# Redesigning a minibinder, variant by variant

Our target was the ABC-type transport auxiliary lipoprotein component domain-containing protein from a Planctomycetota bacterium.

Target sequence: MAASCGYTRGLMPPAPARTVGVAFFGNEGKLPDLERDLHRELVRSLGDLVSAPLAAPQRADATVRGRILSTTRRGGVRDPENSLLESGLRIAVEARLWGPEGPLGPLVRQDTWVGIRLDRLGRESDARARALAQLADALILELFASPPPGPE

Starting binder: MNPEEEFEDYAEIIEELMKKYPDNSEARKYLKTAVRQLKSADEDFDKDYIARTIAKLIEIAIEVAEEEEQ

Backbone model:
Amino acid sequence: MAASCGYTRGLMPPAPARTVGVAFFGNEGKLPDLERDLHRELVRSLGDLVSAPLAAPQRADATVRGRILSTTRRGGVRDPENSLLESGLRIAVEARLWGPEGPLGPLVRQDTWVGIRLDRLGRESDARARALAQLADALILELFASPPPGPE
Amino acid sequence: MNPEEEFEDYAEIIEELMKKYPDNSEARKYLKTAVRQLKSADEDFDKDYIARTIAKLIEIAIEVAEEEEQ
């Protein structure tokens, strides 16, 4: 009986890594606690999208490591009564997959912004959480869906 | 390309694929993530950035579903 080989069941870490993890990101931005919130979203996203068991970052075969490069508030749109209708938060990060012997792939950069329509709910903390969740998914996809370049 | 038209197209594609794939399939987990991205993609987000993420999730879902059939 022939054994099945090579089947892919979703995003996988680069071979021969079997387990994946995410370390806390460094935070070079100005917003406190952002790295904790980002880490939570990265752990969730890794579990959602990558078909490999999770492990603590110190023991994982492939670990997401990175840092928050900057956070910037952007000016908003105001109505004729000078009420703020929209503002924004831009978050820039970089990350890389690492194995025990060194990097497993290229450095990946992502940045995103989220607008805050204050005339709807006026809740910046909700916008921040959504931005971090979206950023985490985009980062995990780029780290795992972009295999190392071949001989080109 | 108008990002709002892209979102309407993606919503239709995701809905059709969600009906097509079994609930516990690997493909469905990428589509569920795409739904989450789509629901958070109101006026408060960079729509071009989110649209690219959704498109990639749909692509992966289709690839995974094809591999599961083999």
């Amino acid at each position: 009986m022939a054994a099945s080989c090579g089947y892919t069941r979703g995003l996988m870490p680069p071979a021969p890594a079997r387990t994946v993890g995410v370390a806390f990101f460094g935070n070079e931005g100005k917003l406190p606690d952002l790295e904790r919130d980002l880490h939570r979203e990265l752990v969730r996203s890794l579990g959602d999208l990558v078909s490999a068991p999770l492990a603590a970052p110190q023991r994982a075969d492939a670990t997401v490591r990175g840092r928050i490069l900057s956070t910037t508030r952007r000016g908003g749109v105001r109505d004729p009564e000078n009420s703020l209708l929209e503002s924004g938060l831009r978050i820039a990060v970089e990350a890389r997959l690492w194995g025990p012997e060194g990097p497993l792939g290229p450095l990946v950069r992502q940045d995103t912004w989220v607008g805050i329509r204050l005339d709807r709910l006026g809740r910046e903390s909700d916008a921040r959480a959504r931005a971090l969740a979206q950023l985490a998914d985009a980062l995990i996809l780029e780290l795992f869906a972009s295999p190392p370049p071949g001989p080109e | 390309m108008n990002p709002e038209e892209e979102f309407e197209d993606y919503a239709e594609i995701i809905e059709e694929l969600m009906k097509k794939y079994p609930d516990n399939s690997e493909a469905r987990k990428y589509l569920k993530t795409a739904v989450r991205q789509l629901k958070s993609a109101d006026e408060d987000f960079d729509k071009d950035y989110i649209a690219r993420t959704i498109a990639k999730l749909i692509e992966i879902a289709i690839e995974v579903a094809e591999e599961e059939e083999q």

Every structure and every change in binding here was predicted by computer, not measured at the bench.

## 1. F45N, Y49D and Q70I

We began with the binder substitutions F45N, Y49D and Q70I, and the predicted effect was neutral. In the binder's loop, F45 had rested on target V114, whereas N45 hydrogen-bonded to target R130 and the A127 backbone. On helix 3, Y49 had covered target Q110, T112, Q134 and A138; D49 bonded to T112 but sat near the like-charged D111. Position 70 stayed off the interface. New hydrogen bonds may have offset lost packing, and we kept the starting design.

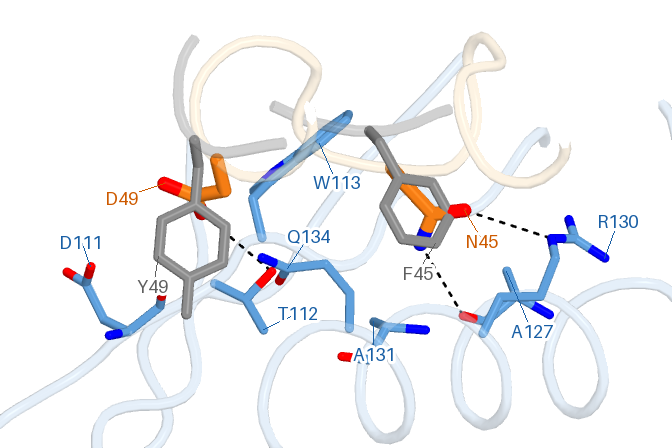
F45N and Y49D near target T112, A127 and R130, with old side chains gray, new ones orange and target residues blue. Only one of the repeated predictions is pictured each time, with dashes for its possible hydrogen bonds; a bond that most other predictions lack is treated as absent in the text.

## 2. D44E and E67F

Next came D44E and E67F, with no appreciable predicted effect. Loop residue D44 had only grazed the target, while the longer glutamate hydrogen-bonded to target Q134 and the G115 backbone. On helix 3, either residue at 67 lay against target T8. Binder R36 lost its salt bridge to target D137, perhaps cancelling the gains. Neither substitution was kept.

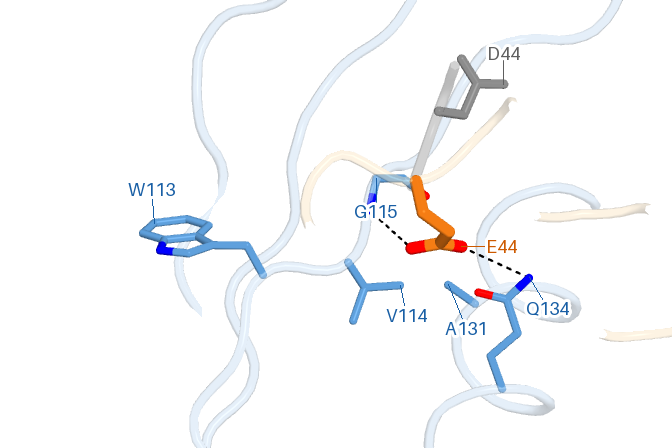
D44E near target G115 and Q134, with the old binder laid onto the new pose.

## 3. D44S and Y49F

For D44S with Y49F, the predicted effect was positive. Without its hydroxyl, binder residue 49 gave up a hydrogen bond to target Q110, but the ring kept T112, Q134 and A138 and added L135. A plain aromatic ring plausibly suited this partly hydrophobic patch. Binder S44 made only glancing contact, though we cannot separate its share. This became the best design so far.

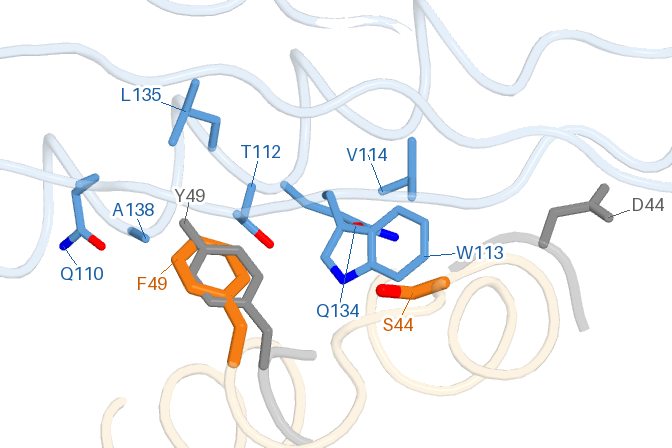
Y49F and D44S among target Q110, T112, Q134, L135 and A138.

## 4. I50V and V64I

I50V and V64I, both on helix 3, had a positive predicted effect. The smaller V50 drew back from target Q134, and I64, like the valine before it, only brushed target G10. Binder E26 also settled against G10, but such small shifts offered no clear explanation. We carried both substitutions forward.

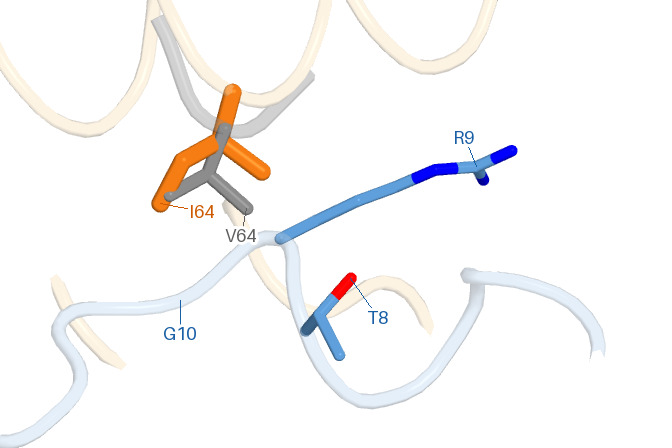
V64I beside target T8, R9 and G10.

## 5. Q37Y and D46L

With Q37Y and D46L, the predicted effect was strongly negative. On helix 2, Y37 preserved the hydrogen bond to target D137. In the loop, L46 exchanged aspartate's bond to target T112 for packing along T112, W113 and V114. Meanwhile, binder K29, T33 and R36 lost their contacts with target S51, L49 and D48, so the bulky tyrosine may have pried helix 2 away. We discarded the pair.

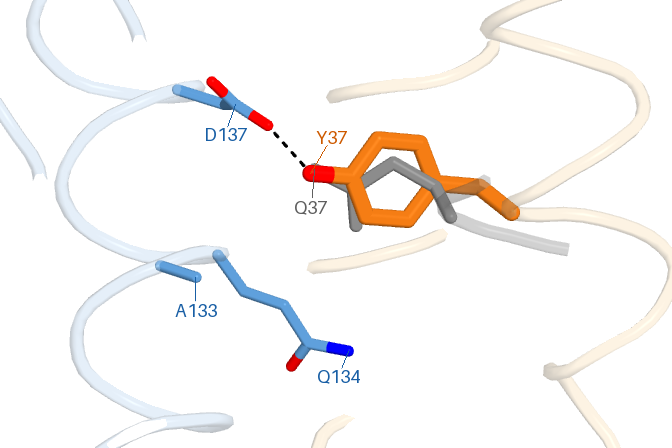
Q37Y facing target A133, Q134 and D137.

## 6. T33V and S40T

The helix 2 pair T33V and S40T was neutral in predicted effect. Valine, close to threonine in shape, sat on target L49 just as before. T40 retained serine's hydrogen bond to target Q134 and added contact with R130. These conservative changes largely preserved the local chemistry, and the best design so far stood.

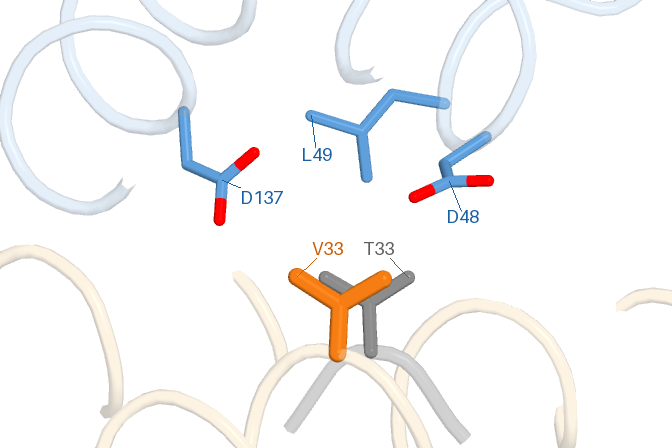
T33V near target D48, L49 and D137.

## 7. E43R and D46Y

In the loop, E43R and D46Y produced a large negative predicted effect. Binder E43 had formed a salt bridge with target R130; arginine instead put a positive charge beside R117 and R130, where repulsion would be expected. Y46 traded the bond to target T112 for bonds to R90 and D111, while binder F49 lost target T112 and L135. Either substitution could have been responsible, and we kept neither.

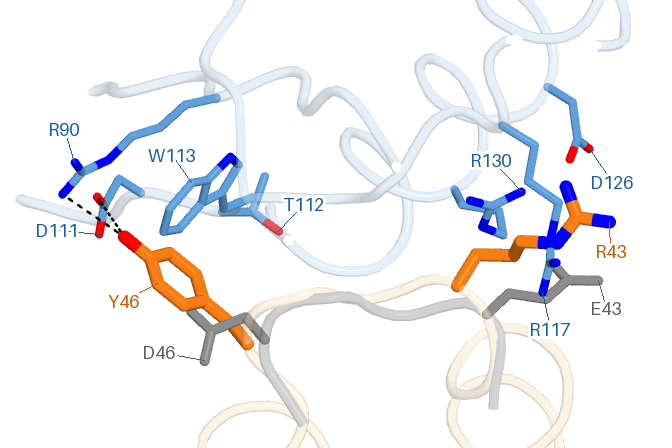
E43R and D46Y with target R90, D111, T112, R117 and R130.

## 8. E26T, Y30H and K56I

The predicted effect of E26T, Y30H and K56I was strongly negative. This variant could not be placed reliably on the target, so we can only consider what was there before. On helix 2, E26 had hydrogen-bonded to target S51, and Y30 had nestled against target G10, L11 and L49, bonding to both leucines' backbones. On helix 3, K56 had leaned on target L141. The shorter replacements may have lacked the reach, and all were dropped.

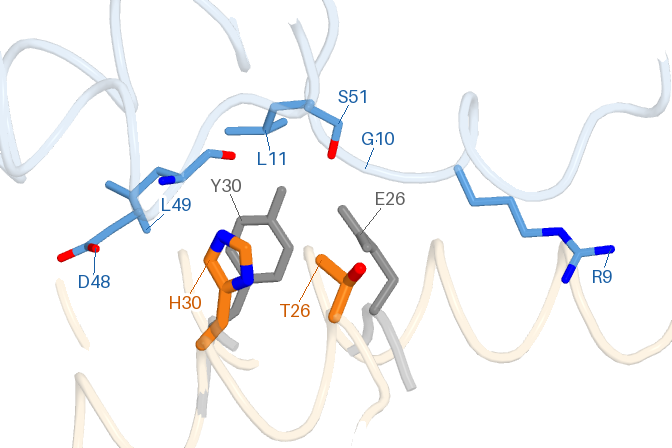
Y30H and E26T near target L11, L49 and S51, with the variant laid onto the earlier design's pose.

## 9. D46V and I64Y

Combining D46V with I64Y gave a sharply negative predicted effect. Again, no trustworthy arrangement of the complex emerged. Valine's side chain could not have supplied aspartate's hydrogen bond to target T112, and tyrosine may have been too large beside target G10, but neither explanation could be checked. We set this variant aside.

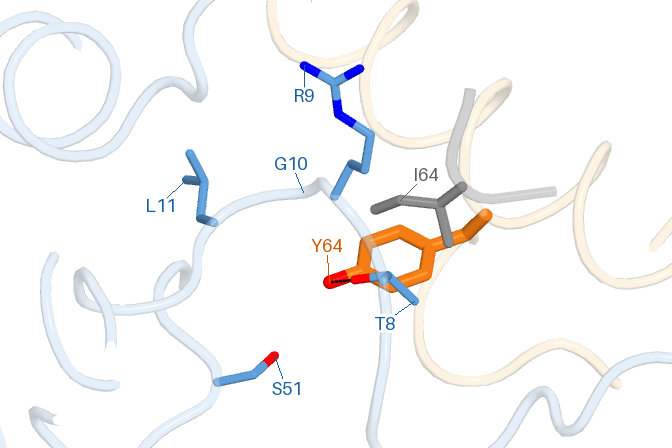
I64Y beside target T8, R9, G10 and L11.

## 10. T33L and S44L

T33L and S44L followed, and their predicted effect was strongly negative. Binder L33 still met target L49, and L44 pressed against target Q134, which serine had only skimmed. The contacts did not explain the result. Leucine may have fitted position 33 less comfortably than the smaller threonine or valine. Neither substitution went forward.

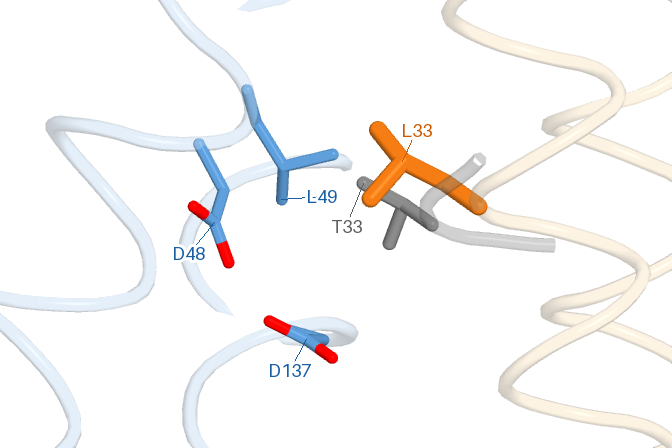
T33L near target D48, L49 and D137.

## 11. T33V, F45L and E63R

Together, T33V, F45L and E63R had a positive predicted effect. V33 offered target L49 a fully nonpolar partner, although that substitution had earlier been part of a neutral variant. L45 kept contact with target G115 but let go of W113, and position 63 on helix 3 made no lasting contact either way. The source of the gain was unclear, but all three entered the best design so far.

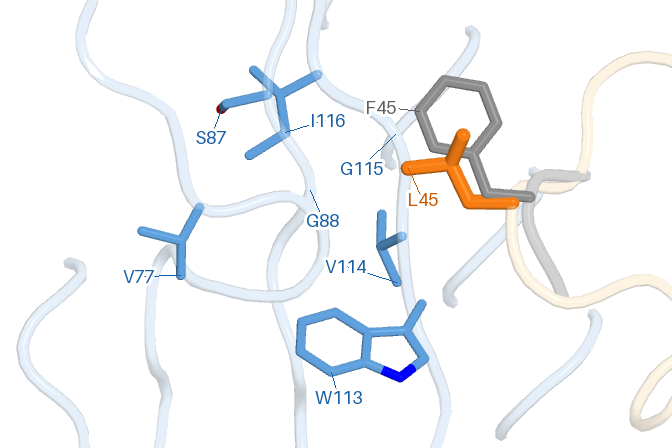
F45L alongside target W113, V114 and G115.

## 12. S25R, E43D and S44R

For S25R, E43D and S44R, the predicted effect was neutral. Loop position 25 stayed clear of the target, and D43 preserved the salt bridge to target R130. The long binder R44 hydrogen-bonded to target T112, Q134 and the W113 backbone, where serine had done little. Notice that extra hydrogen bonds did not guarantee a better prediction. We kept the previous design.

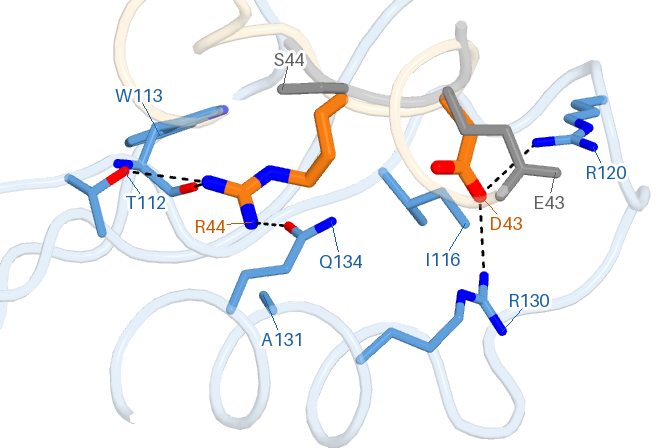
S44R and E43D among target T112, W113, R130 and Q134.

## 13. D46P and K56I

A large negative predicted effect accompanied D46P and K56I. Proline stayed against target W113 but lost the hydrogen bond to T112; it also restricts the backbone and has no amide hydrogen to donate. I56 scarcely reached target L141, where lysine's long chain had rested. Both losses may have mattered, and the pair was rejected.

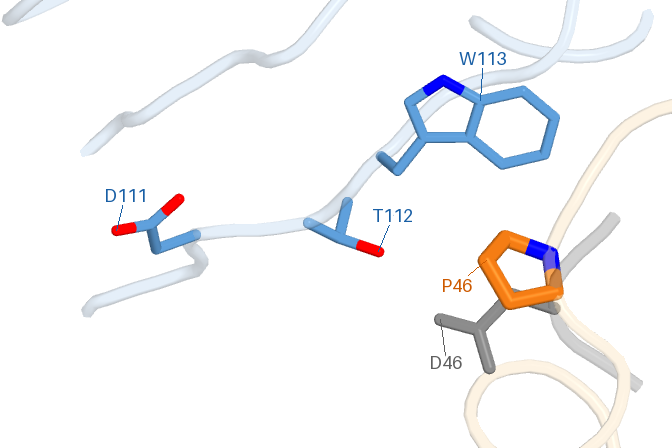
D46P beside target D111, T112 and W113.

## 14. S44D and E68A

With S44D and E68A, the predicted effect was positive. The restored aspartate made a backbone-to-backbone hydrogen bond with target G115 and touched A127. Binder D42 took over from E43 as the salt-bridge partner of target R130, while A68, late in helix 3, just brushed target G6. The starting design had D44 without that backbone bond, so its value probably depended on the surrounding sequence. Both substitutions were kept.

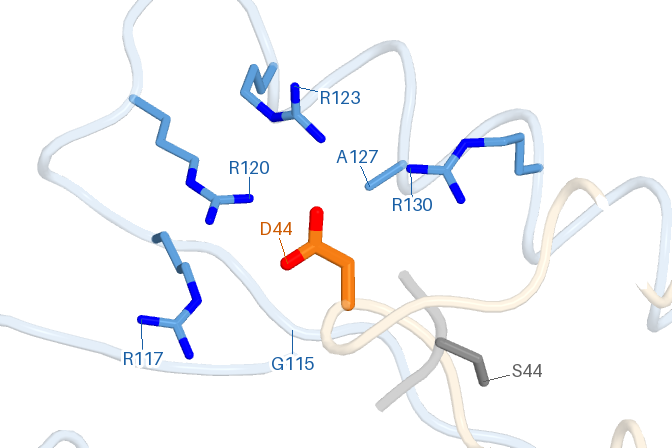
S44D near target G115, A127 and R130, with the old binder laid onto the new pose.

## 15. V33P, T53V and K56M

V33P, T53V and K56M had a negative predicted effect. On helix 3, V53 settled onto target A138, and M56 lay across target L141 and E142. But P33 nearly lost target L49, and binder S40 lost a hydrogen bond to target Q134. Proline tends to disrupt helices, so strain in helix 2 may have outweighed the added packing. The best design so far was unchanged.

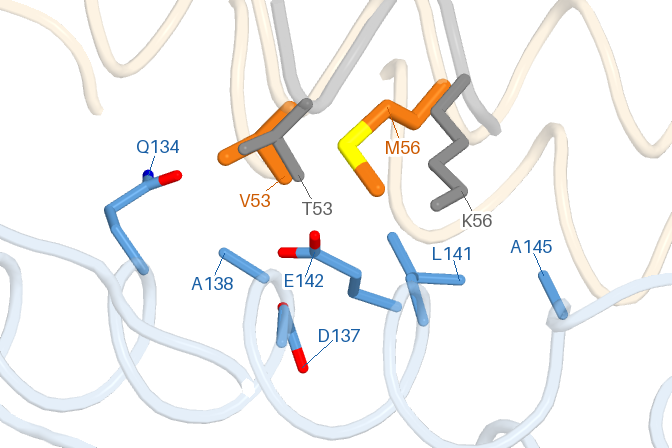
K56M and T53V facing target A138, L141 and E142.

## 16. Q37N, L45Q and K56R

The predicted effect of Q37N, L45Q and K56R was positive. The shorter N37 kept its hydrogen bond to target D137 and released Q134. Where L45 had lain against target V114 and A131, Q45 bonded to that same Q134 and to the backbones of A127 and A131. R56 touched target L141 only lightly. A polar anchor in the loop may have helped, though it was not tested alone. We adopted all three.

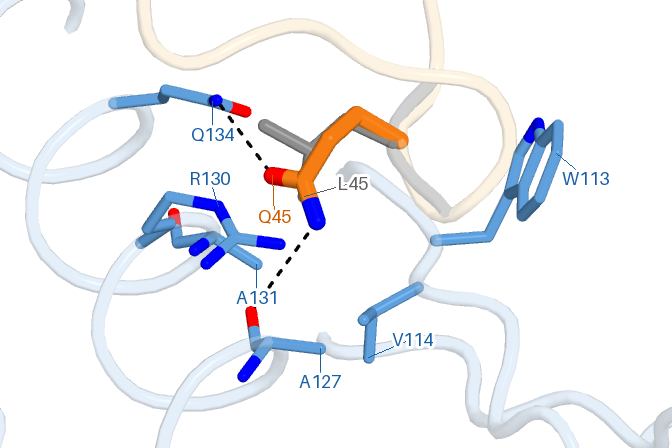
L45Q among target V114, A127, A131 and Q134.

## 17. D46L, I60A and I64W

For D46L, I60A and I64W, the predicted effect was strongly negative. Binder D46 had held target W113 through packing and hydrogen bonds, but leucine made no stable contact. On helix 3, A60 no longer reached target L11, and W64 lay on target R9 and G10 instead of T8 and G10. The binder shifted, and its D44 and Q45 lost their bonds to the target backbone. Lost anchors and added bulk may both have contributed, and we kept none of these changes.

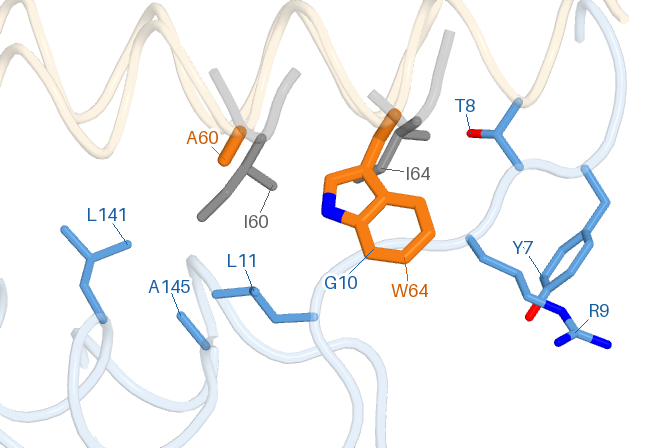
I64W and I60A near target T8, R9, G10 and L11.

## What this target wants from a binder

Variant 16 was the best overall, with a strongly positive predicted effect relative to the start. It carried T33V, Q37N, F45Q, Y49F, I50V, K56R, E63R, V64I and E68A.

Final binder: MNPEEEFEDYAEIIEELMKKYPDNSEARKYLKVAVRNLKSADEDQDKDFVARTIARLIEIAIRIAEEAEQ

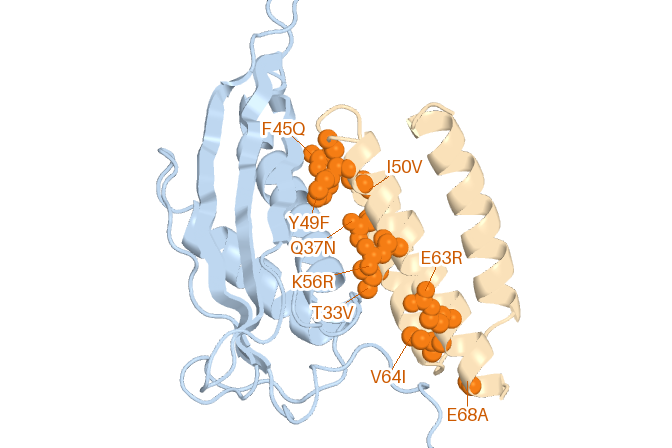
The final complex, with the target pale blue, the binder pale orange and side chains that differ from the start as orange spheres.

So what should we take home? Substitutions always came in groups, so lessons about single positions are inferences. On helix 2, the predictions favored keeping E26 and K29 as hydrogen-bond partners of target S51, Y30 against target L11 and L49, and R36 paired with target D48 and D137. They also favored a compact valine or threonine at 33, a small amide at 37 facing target D137, and a hydroxyl at 40 for target Q134.

In the loop, they favored acids at 42 and 43 near target R130 and R117, glutamine at 45, and backbone pairing of D44 and D46 with target G115 and W113. On helix 3, they favored nonpolar contacts: F49 beside target L135 and A138, L57 on target L141, I60 on target L11, and I64 by target T8 and G10. Position 56 fared best as a long, basic residue.

Above all, the predictions argued against replacing binder D46 with a nonpolar or aromatic residue, since every such variant fared much worse. They also disfavored variants with arginine at 43, leucine or proline at 33, large aromatic rings at 37 or 64, or shorter side chains at 26, 30 and 60.